Mutations in a minibinder against endoribonuclease YbeY

The target is endoribonuclease YbeY from Cyanophyceae.

Target sequence: MEGFLDLYLELNVPSPVEEATWHRWFEVWLRELGVTDPCELSLCLTSDEHIRQLNREFRHIDAPTDVLAFAAEETSTPVELQKITGVRLLGDIVISVPTACAQAKAQGQRLSRELAWLASHGLLHLLGWDHPDELSLQRMLQQQHHLLAAIQEDLEVTHGQQP

Starting binder sequence: MSALEKGFDDFIIQLAIFSEDVEKIDELRKLFEKVKENNYKEELIEEFIELSKEIAEGFKRAEKILKRFEAFLEEMKKKSQ

Co-folded model of the target and the binder:
Amino acid sequence: MEGFLDLYLELNVPSPVEEATWHRWFEVWLRELGVTDPCELSLCLTSDEHIRQLNREFRHIDAPTDVLAFAAEETSTPVELQKITGVRLLGDIVISVPTACAQAKAQGQRLSRELAWLASHGLLHLLGWDHPDELSLQRMLQQQHHLLAAIQEDLEVTHGQQP
Amino acid sequence: MSALEKGFDDFIIQLAIFSEDVEKIDELRKLFEKVKENNYKEELIEEFIELSKEIAEGFKRAEKILKRFEAFLEEMKKKSQ
Repeated sequence: MEGFLDLYLELNVPSPVEEATWHRWFEVWLRELGVTDPCELSLCLTSDEHIRQLNREFRHIDAPTDVLAFAAEETSTPVELQKITGVRLLGDIVISVPTACAQAKAQGQRLSRELAWLASHGLLHLLGWDHPDELSLQRMLQQQHHLLAAIQEDLEVTHGQQP
Repeated sequence: MSALEKGFDDFIIQLAIFSEDVEKIDELRKLFEKVKENNYKEELIEEFIELSKEIAEGFKRAEKILKRFEAFLEEMKKKSQ
């Protein structure tokens, strides 16, 4: 069954990855994580200035960051809202493309792979994963590697990085 | 924390994520002044149209966010009565 995810993509900066590919990546990842009921999430690709504003206001850190995740579970999805939407609301992922570009360059990786890495990290946070200590960090990183392996063919056929 | 407070927090975060699109309205105003100053040069009109399309996409998402929150508030109001 295809199309269980409603993905809302907000492009404040260009994406080297097509919307259909983002949708497919998130559906693959959600299936790998055992989430197959109808759900919704948003992905925002944006500037350092915008993500800095969000980080300052909602995390109280006045600095750019590579990714922010706002889990709907932290705000609780009321039963009344689920009845209105008919889907599970997962939350929002925000990525700074300029920071992702710099990180990809430093690692010798394609921008599309770095974006997938950050998006998978954000998705795990939406689903309640956290890394307060070294062991939980390693578990989260291992899961991210698994998620990227599940989309490896798409990473090989996406258009090149846009520095 | 109550369901109402949590629903409101989610709404505010989503609006803050959307805020970059609203700031594009000021860019559109500035671009239109440039179009007028350059006698409606076609390249500048095309830029204006493209930015307008970006803004329209942002408004579609904002409208969805607002409609959901309005429906949520009406439902919570019914439960508190």

All structures and binding effects here are computed and would need confirming by experiment.

Step 1 makes E75D in helix 4 of the starting binder, which is the template until a variant outranks it. Predicted engagement of the target wanes. The mutation shortens the side chain and keeps its charge, but neither version has a reliable placement on the target, so contacts cannot explain the loss.

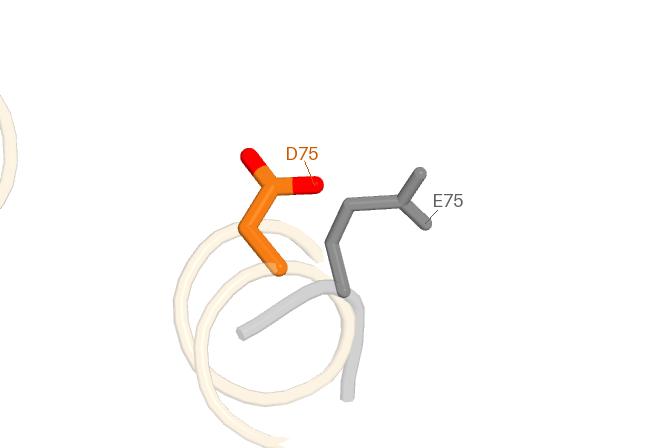
E75D, with no target residue near enough to draw; close-ups show the old side chain in gray, the new one in orange and target residues in blue. Each close-up shows one of several predicted models, with close polar atoms joined by dashes; a bond that most other predictions lack is treated as absent in the text.

Step 2 makes V22F in helix 2. The predicted effect is that binding gets neither stronger nor weaker. The larger, aromatic side chain leaves the binder's position uncertain, and valine stays.

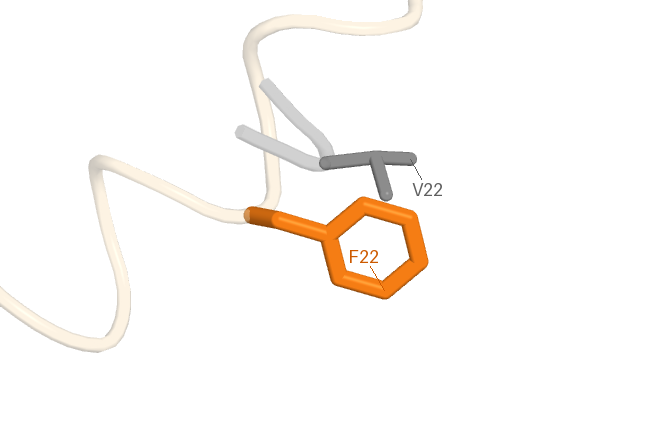
V22F, with no target residue close enough to show.

Step 3 pairs K24A in helix 2 with R68N in helix 4. The predicted change in binding is a decrease. Both remove a positive charge, but without a dependable pose or separate variants, neither can be blamed.

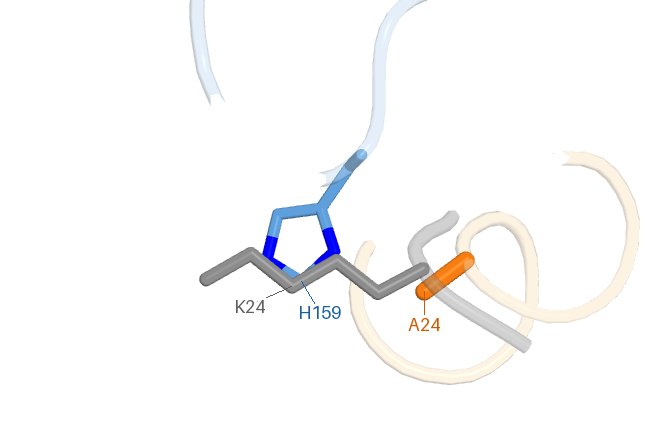
K24A, shown with target H159.

Step 4 makes I17W in helix 1. Modelled engagement weakens. Tryptophan is much bulkier than isoleucine, though the pose is too uncertain to show whether size is the trouble.

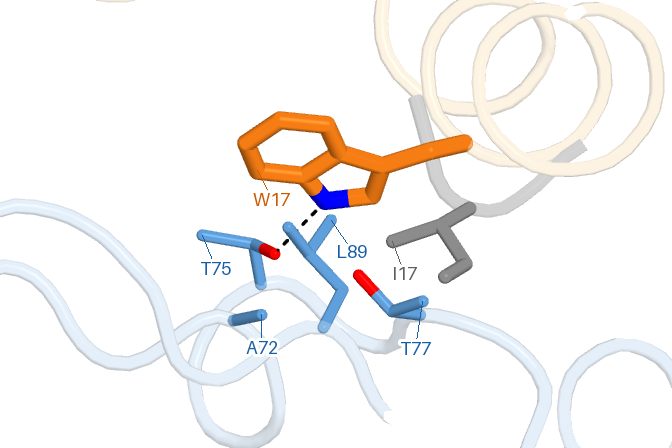
I17W, shown with target A72, T75, T77 and L89.

Step 5 makes F72P in helix 4. Binding is expected to get weaker. There are no trustworthy contacts to compare, but proline lacks the backbone NH that a helix needs and may distort this one.

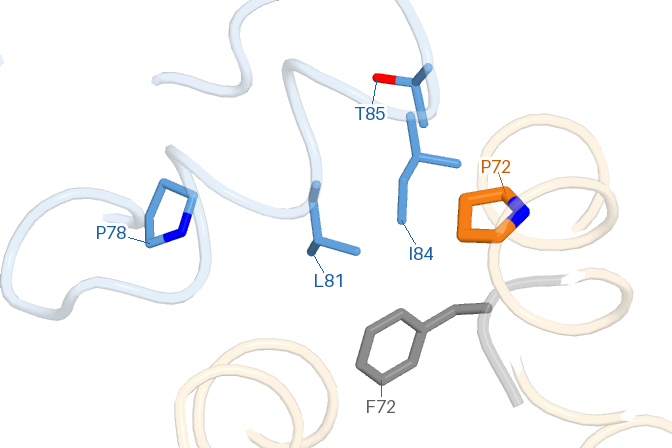
F72P, shown with target P78, L81, I84 and T85.

Step 6 makes R68Y in helix 4. Computed binding decreases. The pose stays unresolved. Both variants lacking binder R68 fare worse, which suggests that its charge or reach is useful.

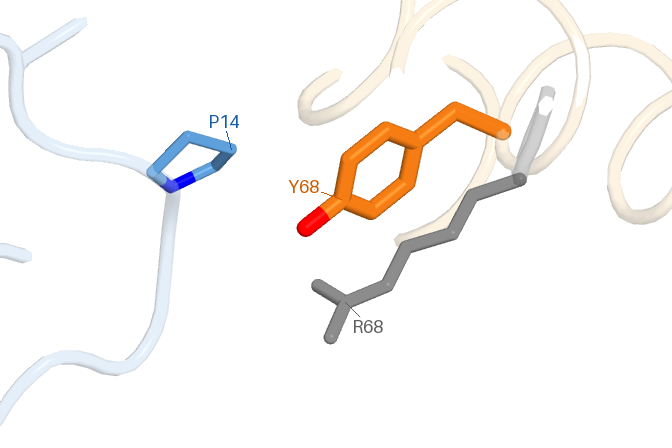
R68Y, shown with target P14.

Step 7 makes S19A in the loop after helix 1. Predicted engagement persists about unchanged. Removing the hydroxyl does not settle the binder on the target, and the mutation is dropped.

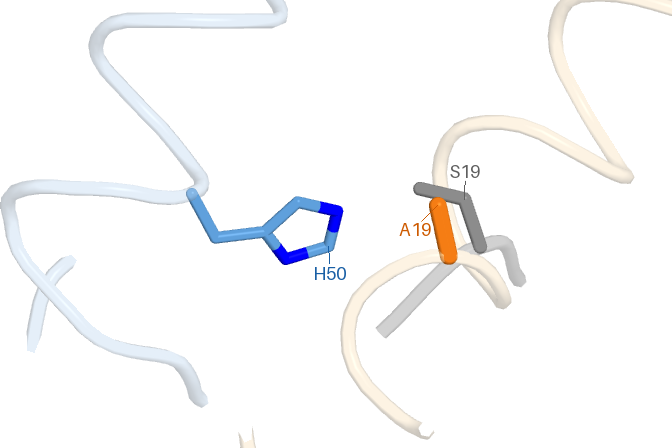
S19A, shown with target H50.

Step 8 combines K6T in helix 1 with A71Y in helix 4. Binding is predicted to get weaker. Threonine's poor fit in helices or tyrosine's bulk could be responsible, but no reliable contacts distinguish them.

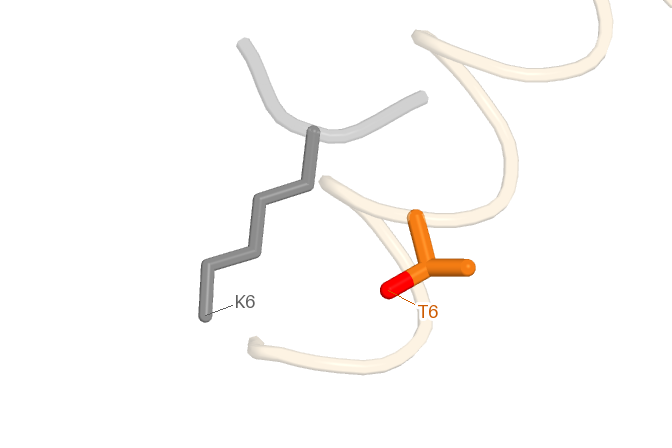
K6T, with no target residue within drawing range.

Step 9 makes D21K in the loop after helix 1. The computed change in binding is essentially none. Reversing the charge leaves the placement in doubt, and aspartate stays.

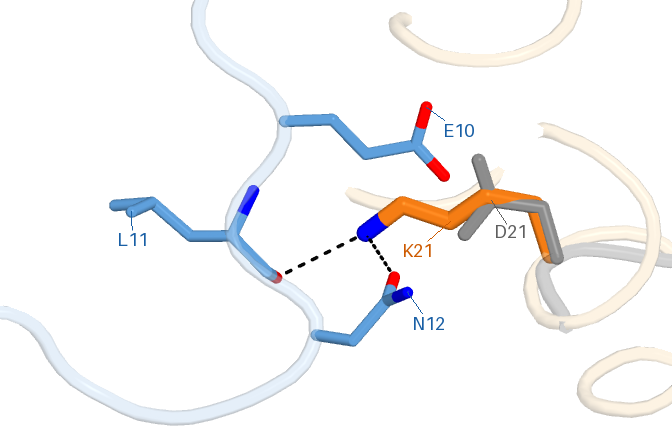
D21K, shown with target E10, L11 and N12.

Step 10 makes G7N in helix 1. Engagement is predicted to fall. A polar side chain appears where there was none, but neither model is definite enough to say why that hurts.

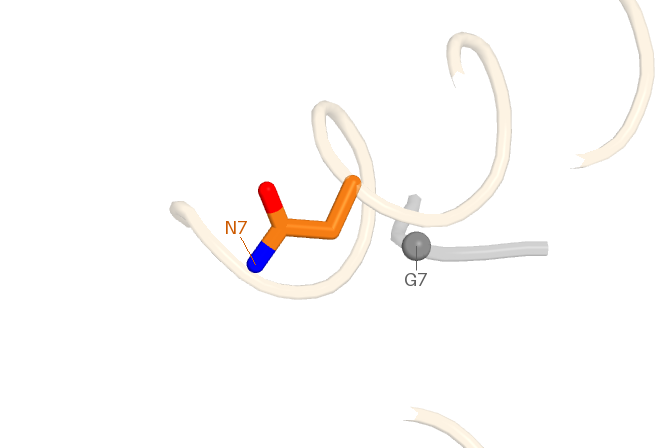
G7N, with no target residue near enough to appear.

Step 11 makes D10Y in helix 1. Binding is expected to get stronger. The binder now takes a well-defined position, with its Y10 against target L81 and L89. An aromatic ring can cover these leucines, whereas a charged aspartate is costly to bury beside them, which plausibly explains the gain. This variant becomes the template.

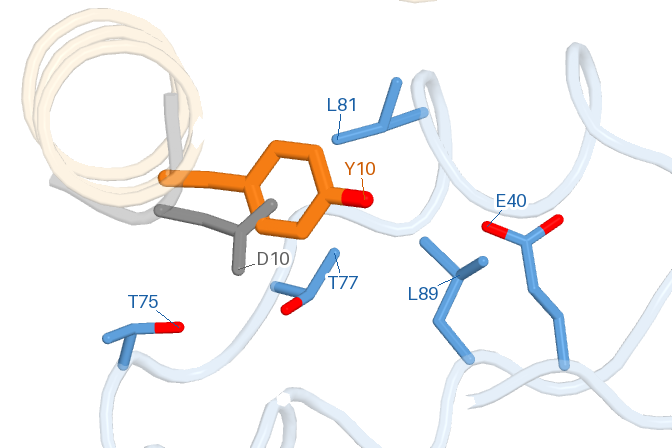
D10Y, shown with target E40, T75, T77, L81 and L89.

Step 12 makes I17W on the new template. Predicted binding decreases. Binder I17 nestles among target C44, L54, F70, D92 and V94, and with tryptophan the defined pose is lost. This mostly hydrophobic pocket probably cannot hold an indole ring, a reading that also fits step 4. Isoleucine stays.

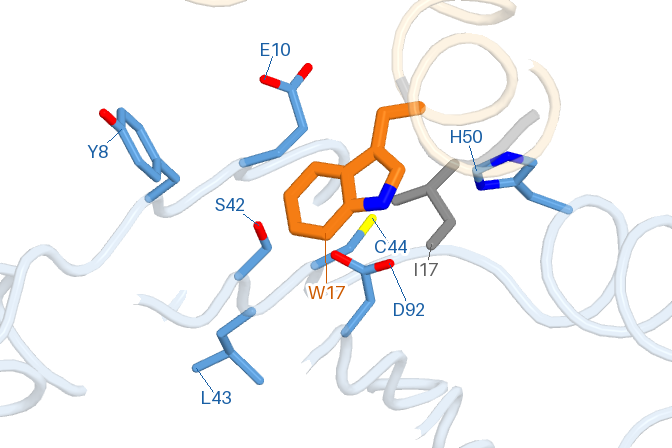
I17W, shown with target Y8, E10, S42, L43, C44, H50 and D92.

Step 13 makes M76H in helix 4. Modelled engagement holds about level. Methionine rests against target E80, while histidine finds no lasting partner. Elsewhere, binder R61 and K64 gain salt bridges to target E40, while binder K64 leaves target Y8 and binder K6 leaves target P78. These shifts may cancel out, and the template is kept.

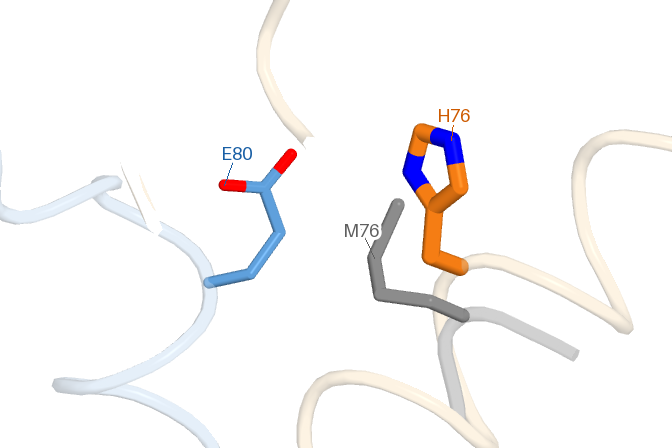
M76H, shown with target E80.

Step 14 makes R61L in helix 4. The predicted effect is that binding gets much stronger. The arginine lies against target Y8, hydrogen-bonds to the backbone of target L9 and forms a salt bridge with target E10. Leucine keeps the Y8 contact and has a backbone hydrogen bond to E10. A compact hydrophobic side chain may suit the face of this strand better than a flexible, charged one.

The rest of the interface also shifts and may contribute. Binder I17 gains a backbone hydrogen bond to target H50 but loses touch with target C44. Binder R29 and K64 form salt bridges with target E57 and E40, respectively, and binder K24 gives up its links to target E10 and L11. R61L joins D10Y in the template.

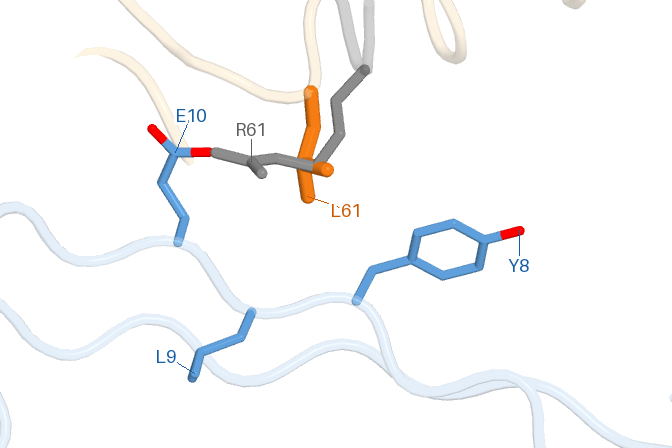
R61L, shown with target Y8, L9 and E10.

Step 15 combines K60R and F72A, both in helix 4. The computed change in binding is a decrease. Arginine keeps the lysine's backbone hydrogen bond to target E10 and salt bridge to target E19, and adds packing against E10. Binder F72 covers target P78 and E80, whereas alanine only grazes target I84. Binder M76 also loses target E80, and binder Y10 trades target L81 for A72, L89 and a hydrogen bond to D92. Losing the phenyl ring seems the likelier cause, although neither mutation is tested alone. Both are dropped.

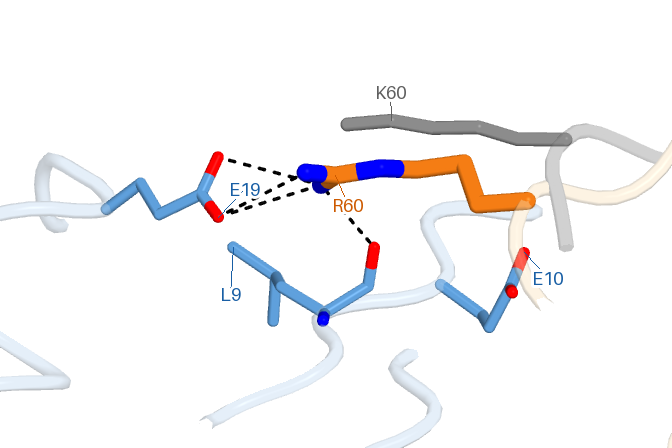
K60R, shown with target L9, E10 and E19.

Step 16 combines V22F in helix 2 with F59N in the loop before helix 4. Predicted engagement intensifies greatly. Valine touches only target Q53, while phenylalanine also reaches target H50. Binder F59 merely brushes target E10, while asparagine hydrogen-bonds to it, a more natural match for an acidic neighbour. Binder A3 and I17 gain packing against target P78 and C44, respectively, binder Y10 gains a hydrogen bond to target D92, and binder K64 loses its salt bridge to target E40.

V22F alone makes little difference in step 2, but that template has no settled pose, so the result cannot divide the credit here. Both mutations enter the template.

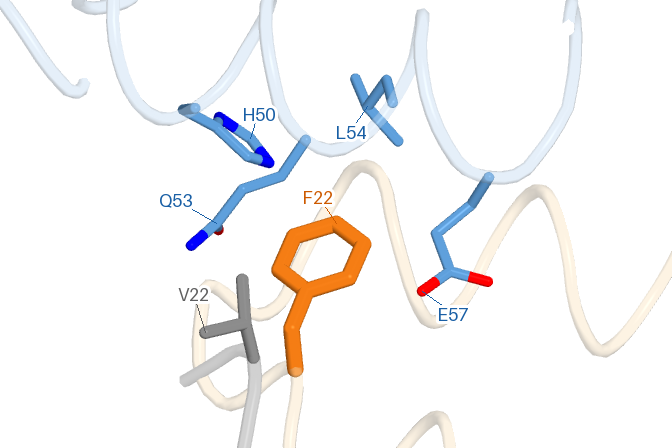
V22F, shown with target H50, Q53, L54 and E57.

Step 17 combines E20N in the loop after helix 1 with R29K in helix 2. Binding is expected to stay about as strong. Asparagine lies against target H50 as glutamate does, and lysine preserves the salt bridge to target E57, which probably explains the even result. Binder F72 gains contact with target I84, while binder A3 and E75 lose target P78 and E80, respectively. Neither mutation is kept.

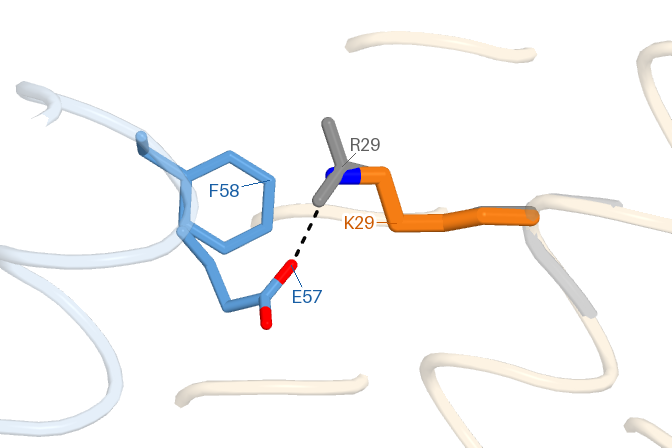
R29K, shown with target E57 and F58.

The best design is the step 16 variant, carrying D10Y, V22F, F59N and R61L. It ranks far above the start and has a confidently predicted interface.

Final binder sequence: MSALEKGFDYFIIQLAIFSEDFEKIDELRKLFEKVKENNYKEELIEEFIELSKEIAEGNKLAEKILKRFEAFLEEMKKKSQ

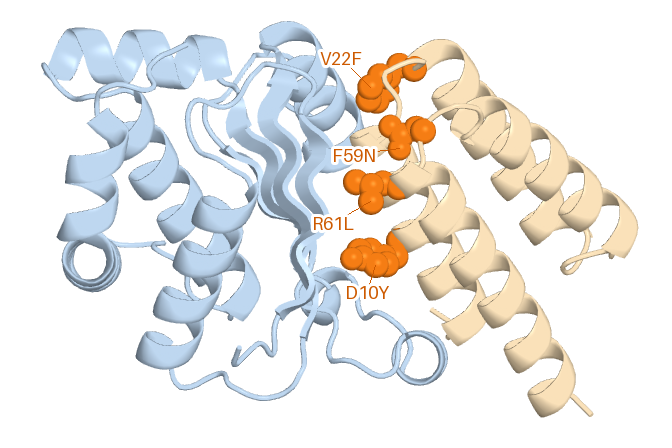
The whole final complex, with the target in pale blue, the binder in pale orange and the side chains that differ from the start as orange spheres.

Against this target, the predictions favor a hydrophobic face on binder helix 1. Position 10 suits tyrosine, whose ring meets target A72 and L81 and which hydrogen-bonds to target D92, as does binder Q14. Position 17 suits a medium aliphatic side chain in the pocket around target C44, L54, F70 and V94. Alongside, binder I12 and I13 cover target F58.

On helix 4, the predictions favor leucine at 61 against target Y8 and E10, and phenylalanine at 72 against target P78, E80 and L81. They also favor keeping binder R68, which pairs with target E40 and lies along target L81 and T85. An aromatic residue at 22 near target H50 and Q53 and a small hydrogen-bonding residue at 59 near target E10 are supported as a pair. Either arginine or lysine at 29 appears able to pair with target E57.

The predictions argue against aspartate at binder position 10, tryptophan at 17, arginine at 61, and proline or probably alanine at 72. Replacing binder R68, shortening binder E75 and putting asparagine at 7 also look unfavorable, although those comparisons come from designs with no reliable pose.